A phenylalanine on a loop, right beside a second one on a strand, marks this site on the TfoX/Sxy family transcriptional regulator of competence genes from Actinomycetes. More aromatics, valines and arginines fill out the surface that a helical, 92-residue minibinder covers.

Target: MTGSRALADHVLDLLGPRSDVGLAPFFGGWSLRHRGRQVGIVMDTVYARVDLAHRDTWYDNGSVPFRYTTRGRTVTVEAYWSVPAGALDDPDRLRDLFCGTDHDSPTVPDRPPGVTTARPS

Starting binder: SEERRREVLEALQEFMRRALRALFGEEGGEPFDLEYFDQFDDEFLEEILDAIDEMMEYYENDPDFSDEDKLLALAGLYNDIDEYLEERRRRQ

The two are predicted to dock like this:
């Protein structure tokens, strides 16, 4: 994870200080937060938070969901998808991904930890 | 043991509370406090990792589960504890 800070700093540099995007520590990597909401995470690469309605579009464009492996098993977290490599060096695309007002929604869940049941859509 | 498992699950509940606050808290960047793990020995933290893995497997196999933020918090917590344990062992 030592390289994830350099990648996080790179993203912030391209977004600029007026973006209202900041960093917070996140489980061996970094959280990208815009106006108090987690809009992305930085681990082995940059992942953007994606509305469930748009997952197929990200898949079709070659992005992958965040995955982690424990004891030979892979768990997939489908709310976060890899940012395409072309976007990682493009300030306008990064601003669209992380600073867009059209994608703003409440990010703080009401659900207490340990609640396991929700109906799939 | 039953007592030990209860202790592990209670600690995991607190780890999850802290993780969710770090991810979704209103403070804008409140860090997850990794030094919080200093109070637990390696064997206990390994049992926490096992409990997290069981929870993620349970949710992965539950067709009604849809709380991806909770799953992200579990995965992130696993990664942090695993890295913390590896770092602690390198010092030995």
């Amino acid at each position: 994870m030592t390289g994830s800070r350099a990648l996080a700093d790179h993203v912030l540099d391209l977004l600029g200080p007026r973006s209202d995007v900041g960093l917070a520590p996140f489980f061996g990597g970094w959280s990208l937060r815009h106006r108090g909401r987690q809009v992305g995470i930085v681990m082995d690469t940059v992942y953007a938070r994606v509305d469930l309605a748009h997952r197929d579009t990200w898949y079709d464009n070659g992005s992958v969901p965040f995955r982690y492996t424990t004891r030979g098993r892979t768990v997939t977290v489908e709310a976060y998808w890899s940012v395409p490599a072309g976007a990682l060096d493009d300030p306008d695309r990064l601003r669209d991904l992380f600073c867009g007002t059209d994608h703003d929604s409440p990010t703080v869940p009401d659900r207490p930890p340990g609640v396991t049941t929700a109906r799939p859509s | 043991s039953e007592e030990r498992r209860r202790e592990v699950l209670e600690a995991l509940q607190e780890f999850m509370r802290r993780a969710l606050r770090a991810l979704f808290g209103e403070e804008g960047g409140e860090p997850f406090d990794l030094e919080y793990f200093d109070q637990f020995d390696d064997e206990f933290l390994e049992e926490i990792l096992d409990a997290i893995d069981e929870m993620m497997e349970y949710y992965e196999n539950d067709p009604d589960f849809s709380d991806e933020d909770k799953l992200l918090a579990l995965a992130g917590l696993y990664n942090d504890i695993d890295e913390y344990l590896e770092e602690r062992r390198r010092r030995q």

The structures and binding outcomes here are all computational estimates, and none has been measured. Each trial is compared with the working design, meaning the best one so far. Residues are the binder's unless I label them as the target's.

Here's what P31N does to predicted affinity: very little. The loop proline rests against target P25, whereas asparagine only grazes it. The binder also shifts, bringing E57 against target R73, which may offset the loss. P31 stays.

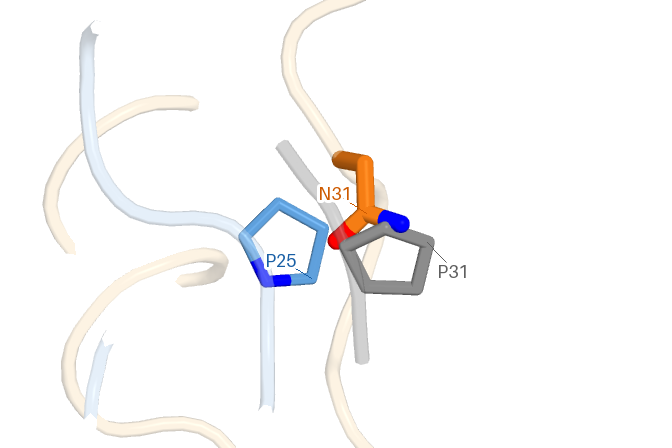
P31N beside target P25, with the old side chain gray, the new one orange and the target blue. Dashes in these pictures mark polar contacts in a single prediction; the discussion ignores those that don't recur across predictions.

The binder bearing F32L and M56I is predicted to perform like the working design, so neither is kept. Loop residue 32 lets go of target F27, while isoleucine in helix 3 still covers target V75. The pose moves and E57 forms a salt bridge with target R73, so polar gains may balance lost packing.

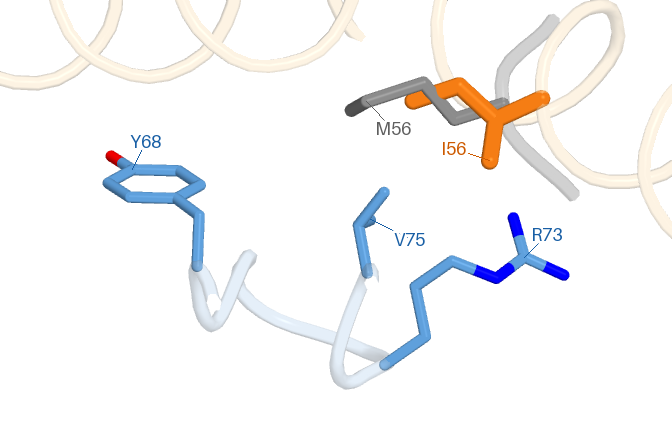
M56I with target Y68, R73 and V75.

The model suggests that L72F leaves affinity lower than before. From helix 4, L72 nestles among target F26, F66, V77 and Y80. The variant has no reliable placement, so I can only infer that a rigid ring fits this hydrophobic pocket less well.

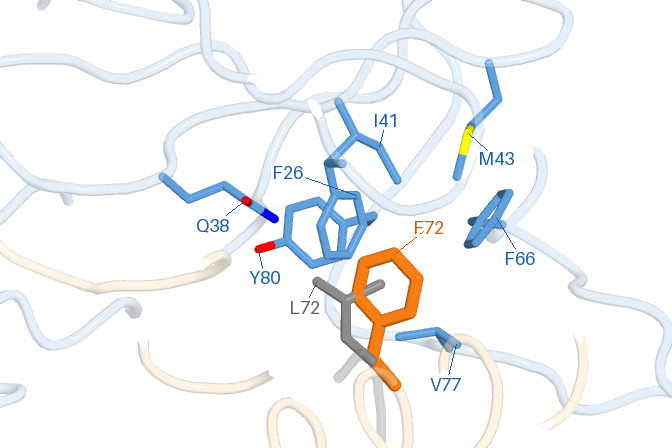
L72F among target F26, F66, V77 and Y80.

Making L71Q and L72I together lowers predicted affinity. L71 lies against target V75 and V77, a greasy patch unlikely to suit glutamine, and isoleucine moves the branch at 72 closer to the backbone. The model cannot place this variant confidently, and either substitution could be responsible.

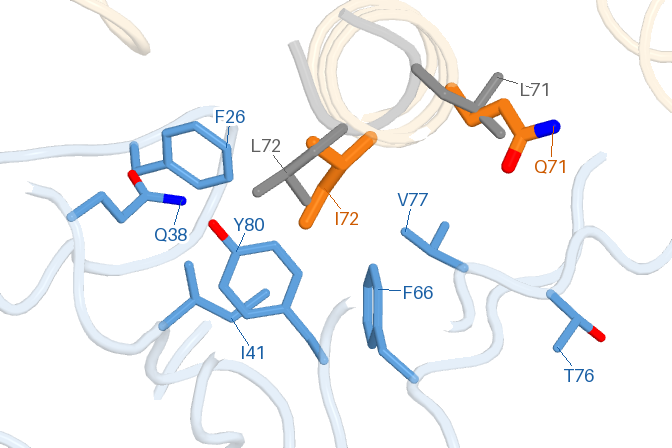
L71Q and L72I near target F26, F66, V77 and Y80.

The binder bearing F65M far outperforms the working design in the prediction. Phenylalanine at this helix 4 position has no stable contact, but methionine, in a shifted pose, lies against target R49, D51, L52 and A79. E68 also reaches target L52. A flexible chain probably settles where the ring cannot. F65M is carried forward.

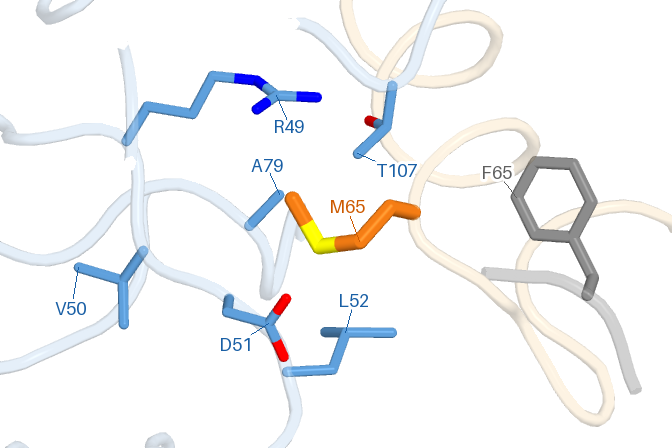
F65M with target R49, D51, L52 and A79, the old binder overlaid on the new pose.

The model suggests that D53S with D64N leaves affinity far lower. In helix 3, D53 holds target R73 through a salt bridge and a backbone hydrogen bond, while loop residue D64 only brushes target L52. Losing the bridge is the natural suspect, but both acids go at once and the resulting pose is uncertain.

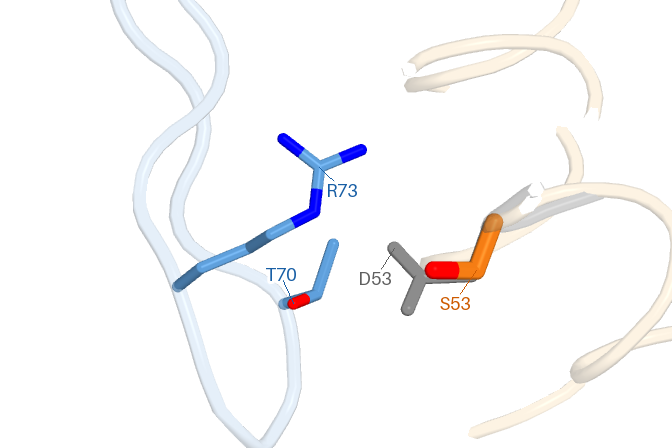
D53S near target T70 and R73, the variant overlaid on the earlier pose.

Here's what L49H plus L72I does: it sharply lowers predicted affinity. L49, in helix 3, hardly reaches target R71, while L72 sits against target F26, F66 and Y80. No dependable pose emerges. Both pairs containing L72I lose, which hints that the pocket prefers leucine's shape, though neither isolates it.

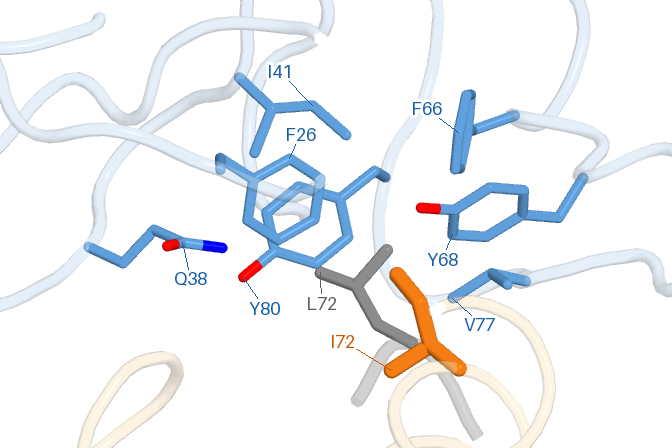
L72I among target F26, I41, F66 and Y80.

The binder bearing E68Q and A73I, both in helix 4, is predicted to outperform the working design. Glutamine keeps the packing against target L52 and A79 and the hydrogen bond to the backbone of target E78, without putting a negative charge beside that acid. Isoleucine leans on target F27, which alanine scarcely reaches. Less repulsion and fuller packing could each help, and both substitutions are kept.

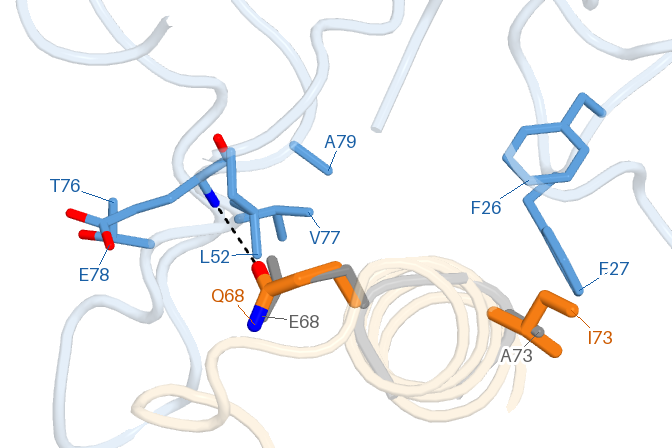
E68Q and A73I with target F27, L52, E78 and A79.

The model suggests that Q13M leaves affinity about where it was. This helix 1 residue trades target V115 for target P109, R111 and P112. Methionine is a reasonable partner for prolines, and L9 and L20 gain contacts nearby, yet the contacts don't explain why no benefit follows. Q13 stays.

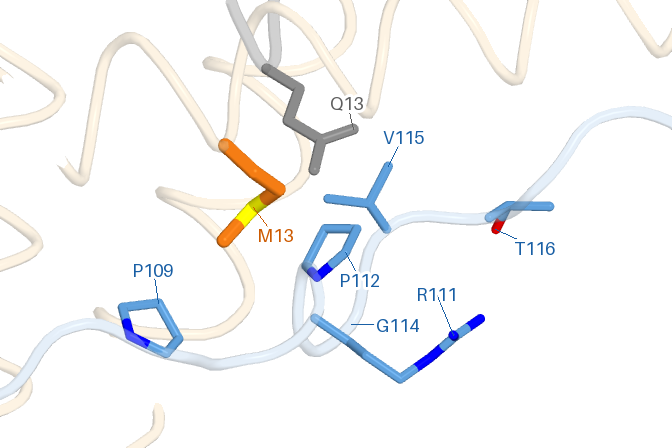
Q13M near target P109, R111, P112 and V115.

Y78M lowers the binder's computed affinity. The helix 4 tyrosine lies against target Y68 and T70 and hydrogen-bonds to the backbone of target R71. Methionine touches target T70 and R71 but gives up the aromatic neighbor and the hydrogen bond, suggesting that the ring, its hydroxyl or both are useful here.

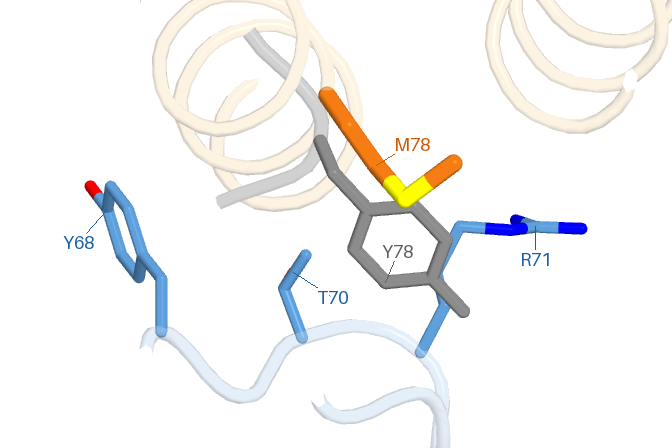
Y78M with target Y68, T70 and R71.

The binder bearing L20F is predicted to underperform the working design. In helix 1, leucine meets target P113, whereas phenylalanine meets target P109. Elsewhere, E60 loses its hydrogen bond to the backbone of target T76 and L72 leaves target I41, so the bulkier ring may disturb the wider fit.

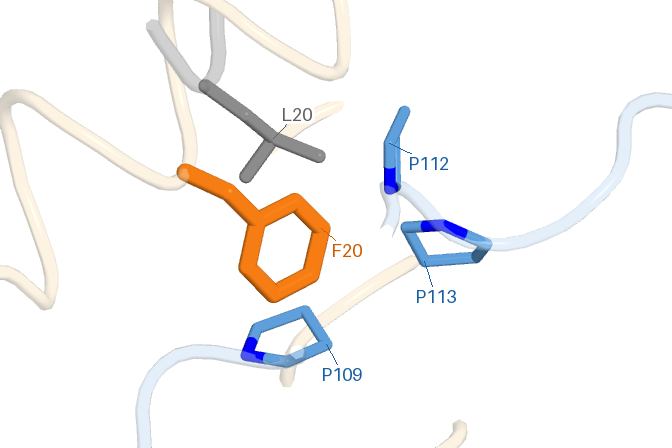
L20F beside target P109, P112 and P113.

The model suggests that the loop substitutions G28D and P63E leave affinity essentially unchanged. P63 only skims target L52, while glutamate forms a salt bridge with target R55. Position 28 has no lasting contact either way. The bridge may be worth little, or losing glycine may cancel its benefit. The pair is set aside.

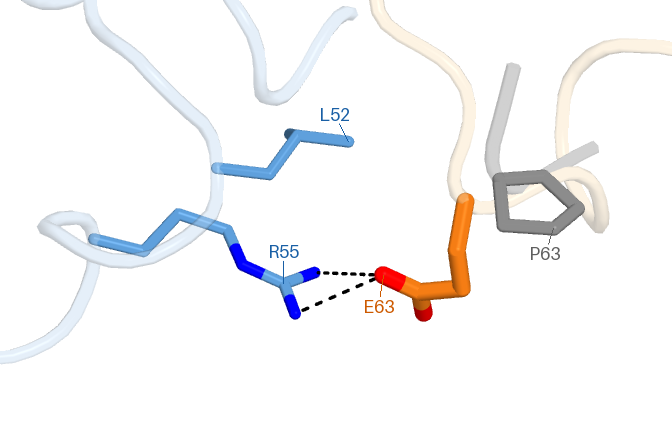
P63E with target L52 and R55.

Here's what P63E does when paired with G29E: predicted affinity rises. The bridge to target R55 returns. Loop residue 29 still only grazes target P25, but its neighbor E30 now rests on target F27 and hydrogen-bonds to the backbone of target F27 and G28, while L77 loses its packing on that ring. A rearranged loop may add to the bridge, though neither substitution is tested alone. Both join the working design.

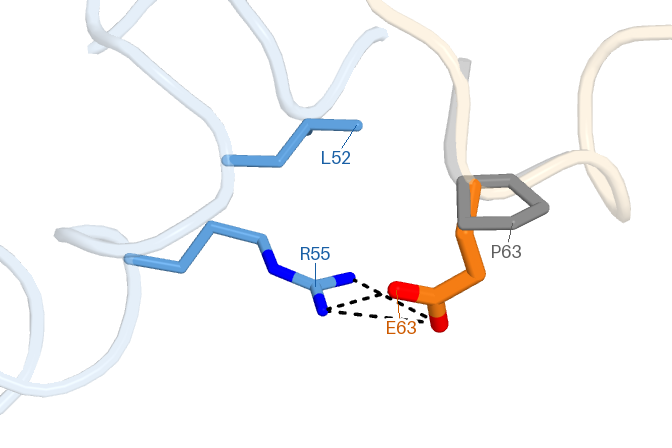
P63E, from the pairing with G29E, near target L52 and R55.

The binder bearing E57D and E60K, both in helix 3, falls far below the working design in the prediction. E60 bridges to target R73, lies against target V75 and hydrogen-bonds to the backbone of target T76. Lysine does none of this, and the arginine probably repels it. D57 picks up its own bridge to target R73 without rescuing the pair, and E30 loses its hold on the target loop.

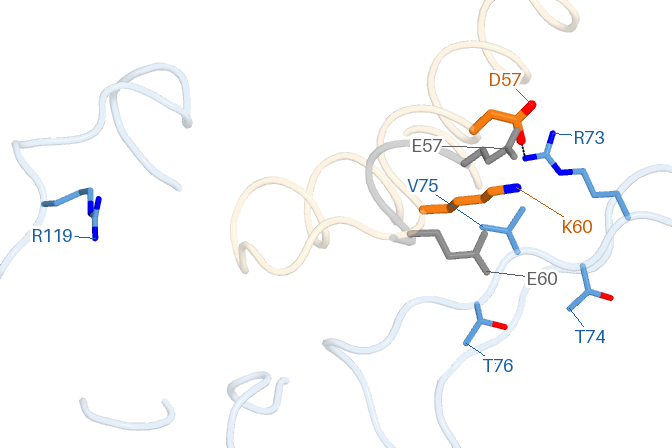
E57D and E60K with target R73, V75 and T76.

The model suggests that D53E leaves affinity roughly where it was. Glutamate retains the salt bridge to target R73 and exchanges the backbone hydrogen bond for packing and a hydrogen bond with target T70. Alongside the pair containing D53S, this suggests that charge matters more than length. D53 stays.

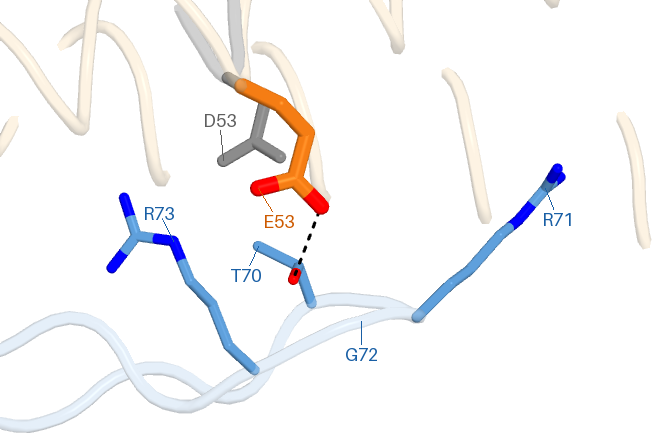
D53E beside target T70, R71 and R73.

Combining E27S and G28D lowers predicted affinity. These loop positions start with almost no target contact. Afterward, serine brushes target R33 and aspartate forms a salt bridge with it. But the binder shifts, separating L23 from target F27 and F24 from target R33, so the bridge may cost more than it supplies.

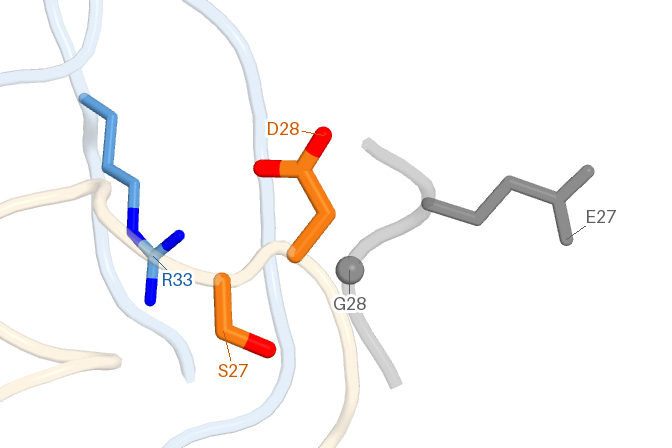
E27S and G28D with target R33.

The binder bearing E57D and L77K is predicted to do far worse than the working design. E57 only just reaches target R73, as L77 in helix 4 does target F27, and the variant has no trustworthy pose. Lysine might put a charge into hydrophobic surroundings, but E57D appears in both this pair and the poor E60K pair, so it cannot be cleared.

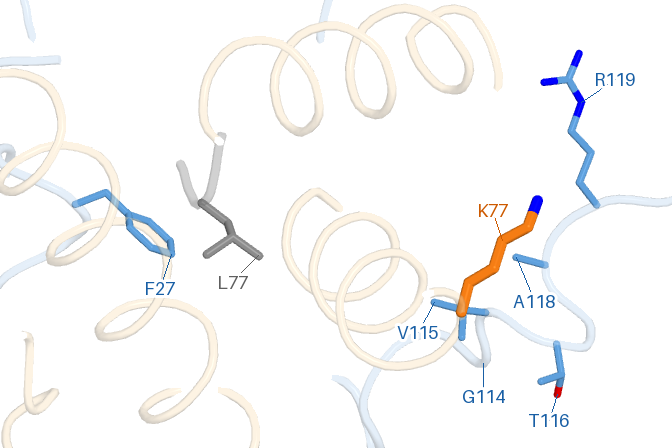
L77K near target F27, V115 and R119, the variant overlaid on the earlier pose.

The best design overall carries G29E, P63E, F65M, E68Q and A73I. It has a confidently modelled interface and is predicted to bind far better than the start.

Final binder: SEERRREVLEALQEFMRRALRALFGEEGEEPFDLEYFDQFDDEFLEEILDAIDEMMEYYENDEDMSDQDKLLILAGLYNDIDEYLEERRRRQ

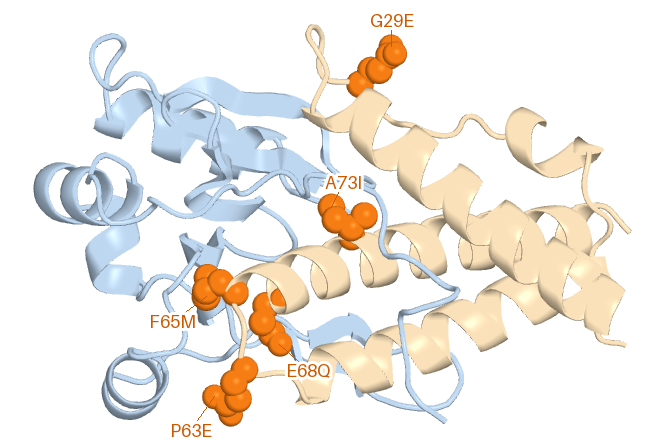
The final complex, with the target pale blue, the binder pale orange and the substituted side chains as orange spheres.

For this target, the predictions favor a helix 4 with well-fitted hydrophobic side chains. The clearest case is flexible methionine at 65, against target L52 and A79. Keep leucine at 72 in the aromatic pocket, a nonpolar residue at 71 against the target valines, and tyrosine at 78 beside target Y68. Neutral glutamine at 68, near target E78, and isoleucine at 73, on target F27, are favored as a pair.

Around that core, they favor acids facing target arginines: aspartate or glutamate at 53 and glutamate at 60 for target R73, and glutamate at 63 for target R55, accompanied by E29. Avoid phenylalanine at 20 or 72. With less certainty, since these come from paired substitutions, avoid isoleucine at 72, lysine at 60 or 77, and loop changes that buy a salt bridge at the expense of existing packing.